Side-chain swaps in a minibinder for ribosomal protein uL30

The target is bacterial large ribosomal subunit protein uL30: MSRGAEERRSRGVEEQGSRGAKVLRITLTKSPIGYSYRQKRTVRALGLRRMHQTVEQKDTPVIRGMVAKVRHLVAVEEIG

The starting design is an 85-residue minibinder: SREARLVRLLYRNAKDIVRFMERNPDMSAMEIARELRRIYGRQAPGFSTEDYKELLPRAIHEYEEAEAAAEAAAEAGGGRRRHHQ

Folding the sequences together gives this model.
Amino acid sequence: MSRGAEERRSRGVEEQGSRGAKVLRITLTKSPIGYSYRQKRTVRALGLRRMHQTVEQKDTPVIRGMVAKVRHLVAVEEIG
Amino acid sequence: SREARLVRLLYRNAKDIVRFMERNPDMSAMEIARELRRIYGRQAPGFSTEDYKELLPRAIHEYEEAEAAAEAAAEAGGGRRRHHQ
Repeated sequence: MSRGAEERRSRGVEEQGSRGAKVLRITLTKSPIGYSYRQKRTVRALGLRRMHQTVEQKDTPVIRGMVAKVRHLVAVEEIG
Repeated sequence: SREARLVRLLYRNAKDIVRFMERNPDMSAMEIARELRRIYGRQAPGFSTEDYKELLPRAIHEYEEAEAAAEAAAEAGGGRRRHHQ
């Protein structure tokens, strides 16, 4: 099994249905000030209103596309 | 689909919705969803506030994609006029 070599925390969490129904936890880590209006709107549409705020969004192609547009402003964690 | 109907309604009004959100920078996603449901609920009955909250990002994303595509087309075709002021 050549995958899964990265889980440093073997103190695992168990979950089921770890596909499709997952949640993305998105944190605003850089200020949108100084970036394009579209990037600012994308950040706000994701629900992010303050520096270091974290929101949860369903892991969907739409949300991933939005995150991709602002990946330099956010940190993303897959949950679930 | 049912969800597509709400997304389409929000998309049609996305310019006004984005302006509303920008004028209310401290409103949370749930507060925005509640207001949008109050405003648009009769045009798309049968959706909860949570439906608005969950589907608004998609509508905004699609709106911004369309705006970006139009802007890129104008740039490629010599769309000089829009940004000179």

The site on the target combines positively charged residues (R38, R41, R44, R49, K58 and K69) with a nonpolar patch (A45, V62 and M66). The binder meets it with helix 1, the following loop and helix 3. All structures and binding effects here are computed, not measured, so they may be mistaken. Each mutant is built on and compared with the reference, meaning the best design so far, and swaps always name binder residues.

1. Q: V18, in helix 1, rests against target R41. For predicted binding, is V18I an upgrade or a downgrade? A: A large downgrade. The mutant has no reliably placed complex to inspect, though one possibility is that the position lacks room for even one more carbon.

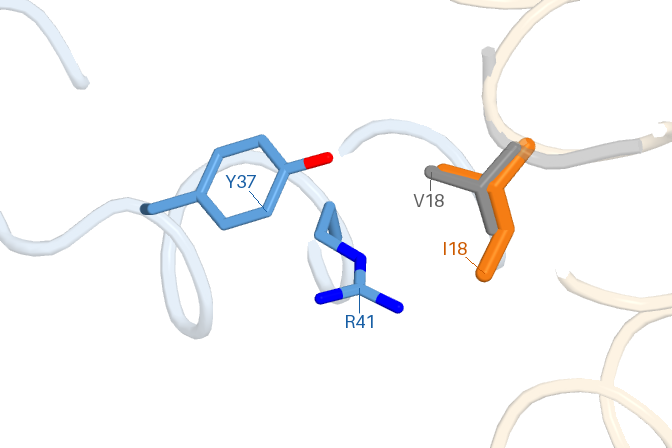
V18I with target Y37 and R41, showing the old side chain in gray, the new one in orange and target residues in blue. Throughout, dashed lines are the polar contacts of just the one model drawn; the description keeps to bonds found in a majority of the models.

2. Q: A68, in helix 3, lies against target R38. Does A68E damage the interface? A: No, it is predicted to benefit binding. The glutamate keeps the R38 contact and adds a salt bridge to target K69, which probably explains the gain. This mutant becomes the reference.

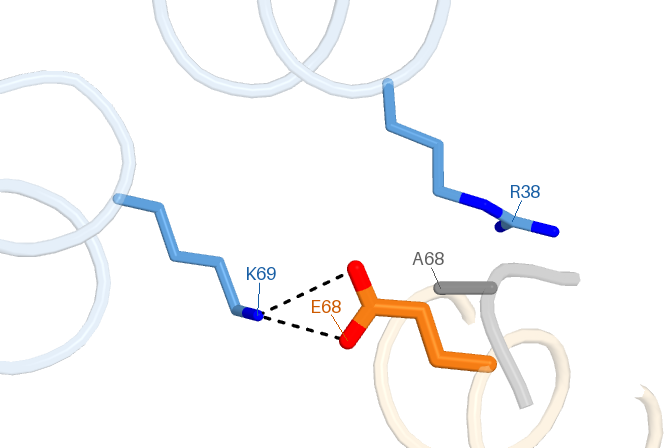
A68E with target R38 and K69.

3. Q: E64, in helix 3, forms salt bridges with target R38 and R41. Consider E64H: does it raise, lower or preserve predicted binding? A: It lowers it sharply. No dependable binding arrangement emerges. Histidine gives up the negative charge, and its polar ring may fit poorly between the two arginines.

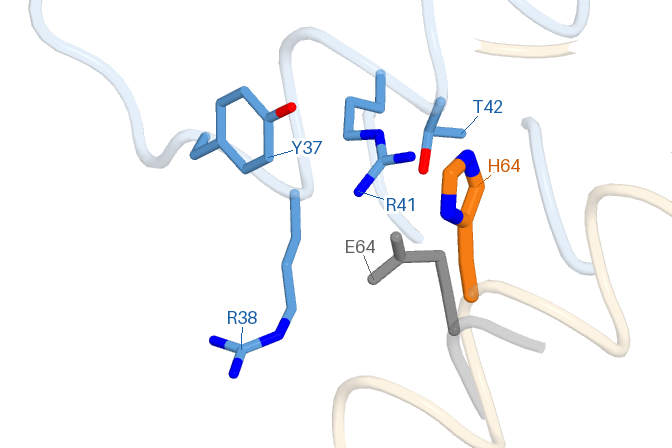
E64H with target Y37, R38, R41 and T42.

4. Q: P57, in helix 3, sits against target M66. What is the expected affinity change for P57V? A: A large decrease. The binder's placement becomes uncertain. Valine is also nonpolar, so the compact ring of proline, or its restraint on the backbone, may be what matters.

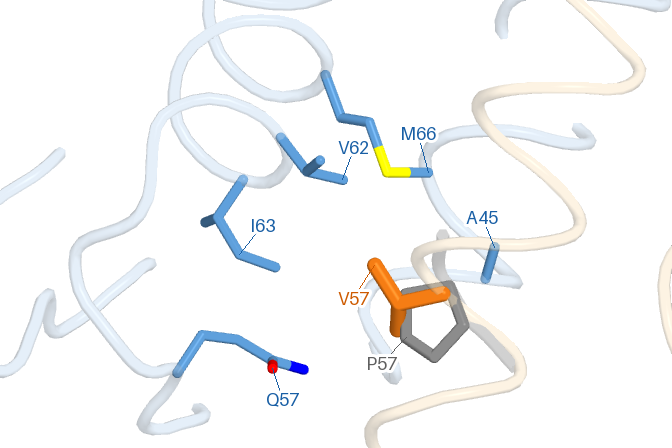
P57V with target A45, Q57, V62, I63 and M66.

5. Q: H61, in helix 3, touches target V62, M66 and K69. Is H61I a predicted upgrade or downgrade for binding? A: A steep downgrade. The mutant finds no convincing position on the target. Isoleucine branches near the backbone and probably cannot fill the space as a flat ring does.

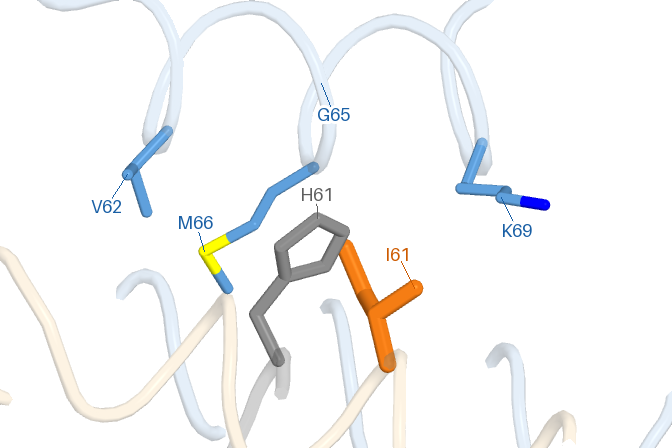
H61I with target V62, G65, M66 and K69.

6. Q: H61D puts an acid at that same spot beside target V62, M66 and K69. Does it harm the interface? A: Yes, predicted binding suffers badly. The modelled complex is too uncertain to read. Despite the nearby lysine, a short, charged side chain is plausibly costly to bury against valine and methionine.

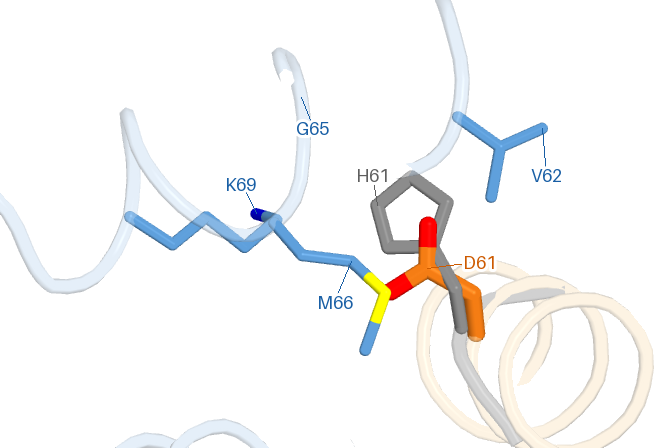
H61D, overlaid on the reference pose, with target V62, G65, M66 and K69.

7. Q: P25, in the loop after helix 1, only grazes target R44 and R49. Does P25Y raise, lower or preserve binding? A: It lowers predicted binding greatly. The tyrosine lies against target R44 and makes a backbone hydrogen bond with it, so the contacts do not explain the loss. Proline may help hold the loop in shape.

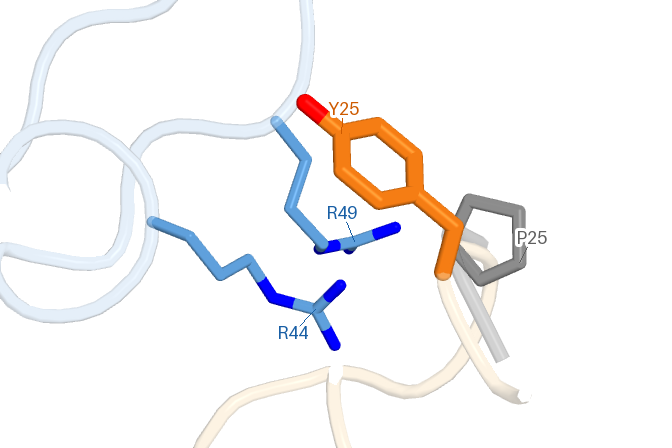
P25Y with target R44 and R49.

8. Q: R58, in helix 3, leans on target V62. What affinity change is expected for R58Q? A: An increase. Glutamine keeps the V62 contact, and elsewhere binder E71 gains a hydrogen bond to target Y37. Removing a positive charge likely eases repulsion from this basic site. The reference now carries R58Q/A68E.

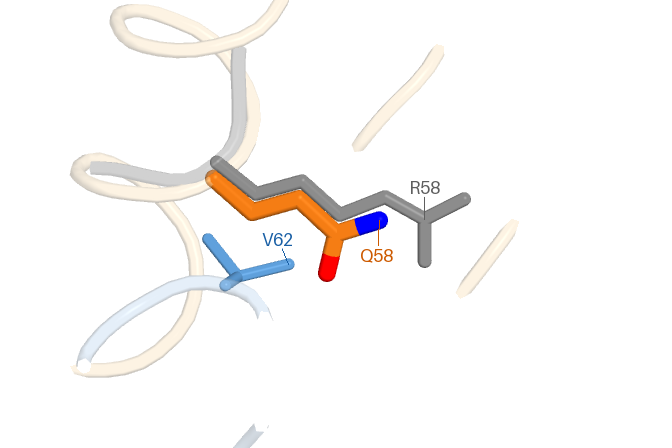
R58Q with target V62.

9. Q: Binder E68 contacts target R38 and pairs with target K69. Is E68G an upgrade or a downgrade? A: A major downgrade in predicted binding. Glycine loses the salt bridge and hardly reaches R38, and its flexibility may also loosen the helix.

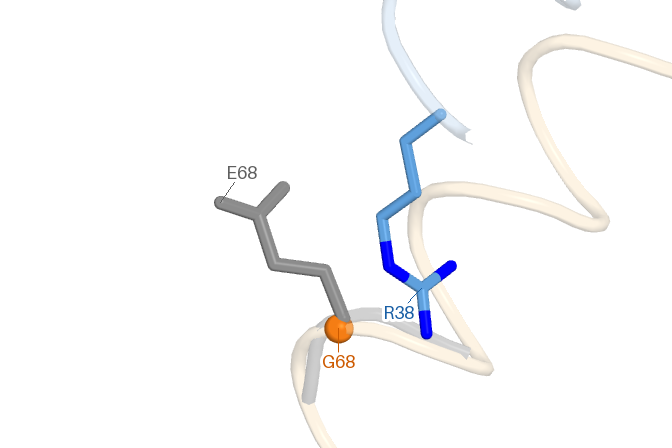
E68G with target R38, the reference overlaid on the mutant's pose.

10. Q: In the current reference, E67 of helix 3 only brushes target R38. Does E67A damage the interface? A: No, binding is predicted to hold. Alanine makes the same glancing contact, suggesting that the acid contributes little here. With no clear gain, the reference keeps E67.

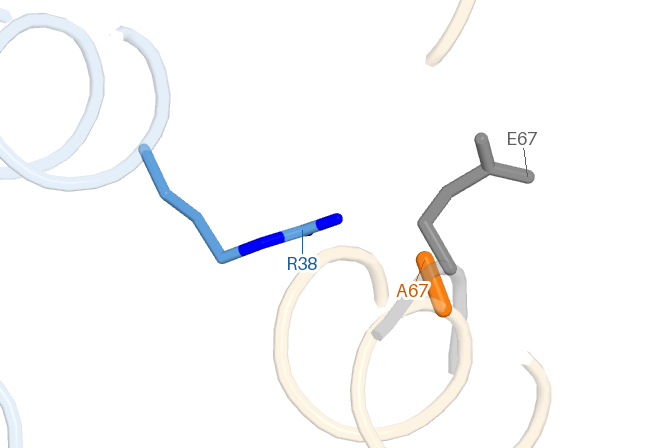
E67A with target R38.

11. Q: Binder E64 makes salt bridges to target R38 and R41 and also lies against R41. Consider E64L: does it raise, lower or preserve predicted binding? A: It raises it. Leucine gives up both salt bridges but nestles against both arginines. Arginine has a hydrocarbon stem beneath its charged tip, and covering those stems may be worth more than charge pairs that compete with water. E64L joins R58Q/A68E in the reference.

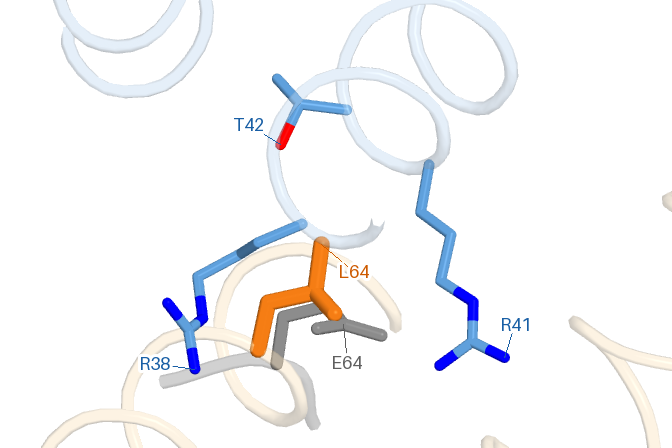
E64L with target R38, R41 and T42.

12. Q: I60, in helix 3, rests on target A45. What is the expected affinity change for I60V? A: None to speak of. Valine still reaches A45, so the extra carbon of isoleucine seems dispensable. The reference retains I60.

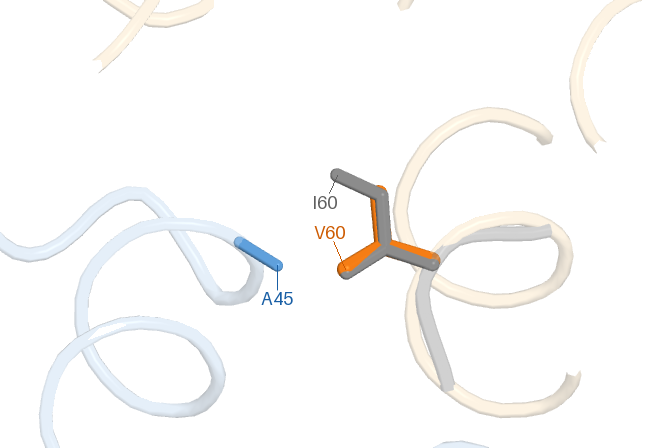
I60V with target A45.

13. Q: Binder Q58 touches target V62. For modelled binding, is Q58I an upgrade or a downgrade? A: A severe downgrade. Isoleucine also touches V62, which leaves the drop unexplained by contacts. Arginine and glutamine are both flexible and polar, so a stiff, branched hydrocarbon may suit this position less well.

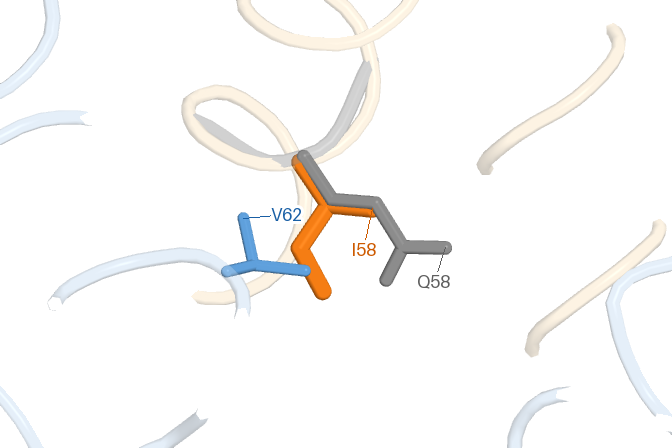
Q58I with target V62, the reference overlaid on the mutant's pose.

14. Q: Binder H61 now sits against target V62 and M66. Does H61M hurt the interface? A: Yes, binding is predicted to suffer heavily. Methionine contacts target G65 and M66 but leaves V62. Elsewhere, binder P57 picks up target I63, while binder E65 loses its salt bridge to target K69. The flexible chain may seat the helix differently than the ring does.

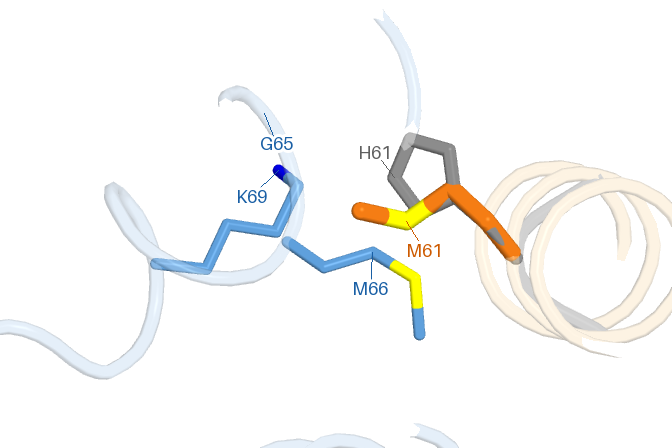
H61M with target G65, M66 and K69, the reference overlaid on the mutant's pose.

15. Q: E22, in helix 1, forms a salt bridge with target R41. Does E22G raise, lower or preserve binding? A: It lowers predicted binding. Glycine makes only a faint contact with target R44. The lost charge pair is the likely cause, perhaps along with a less stable helix.

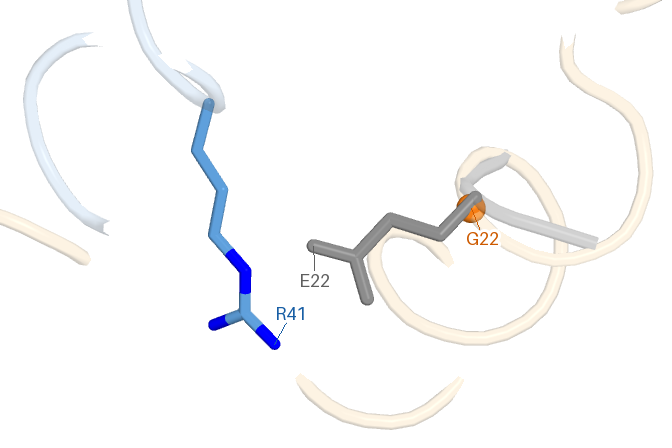
E22G with target R41.

16. Q: Binder L64 lies against target R38 and R41. What affinity change is expected for L64K? A: A large decrease. No trustworthy bound arrangement results. Lysine brings a positive charge next to two arginines, and repulsion presumably outweighs any packing its stem offers.

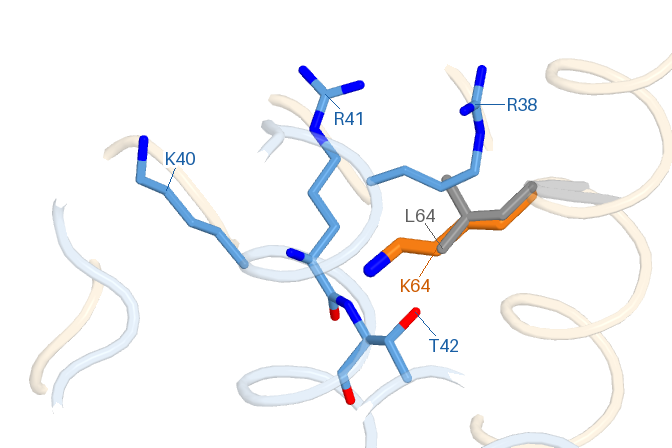
L64K, overlaid on the reference pose, with target R38, K40, R41 and T42.

The best design overall is R58Q/E64L/A68E, which has a confidently modelled interface and is predicted to bind far better than the start: SREARLVRLLYRNAKDIVRFMERNPDMSAMEIARELRRIYGRQAPGFSTEDYKELLPQAIHEYLEAEEAAEAAAEAGGGRRRHHQ

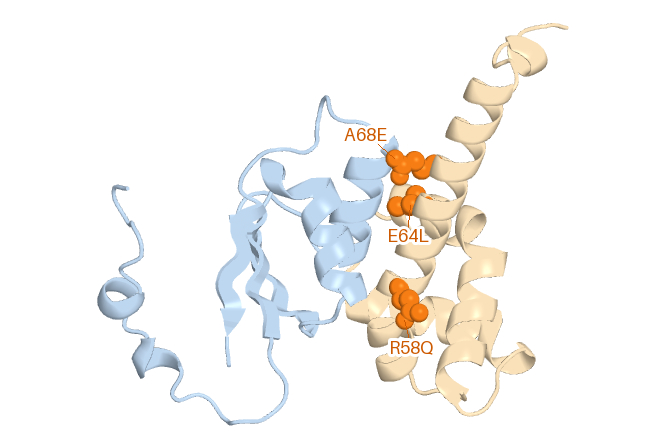
The final complex, with the target in pale blue, the binder in pale orange and the side chains changed by R58Q/E64L/A68E as orange spheres.

So what does this target want from a binder? The predictions favor acids placed where they can reach its positive charges. Binder E22 pairs with target R41 and binder E68 with target K69, and glycine is a poor substitute for either. Binder E54, E65 and E71 also form salt bridges, to target K58, K69 and R38 respectively, though no mutant tests them. Charge matching has limits: the acid at binder position 67 appears optional, and at position 64 a leucine against target R38 and R41 is favored over glutamate.

On the nonpolar patch, the predictions favor particular shapes. Binder P57 and H61 cover target M66, with H61 also reaching target V62, and no replacement tried comes close to either. Binder position 58 does best with neutral, polar glutamine, while position 60 accepts isoleucine or valine against target A45. Outside helix 3, the binder is better off keeping V18 and the loop's P25.

The choices to avoid in the binder, according to the predictions, are positive charge at 58 or 64, histidine at 64, isoleucine at 18 or 58, and trading the ring at 57 or 61 for another side chain merely because it is hydrophobic.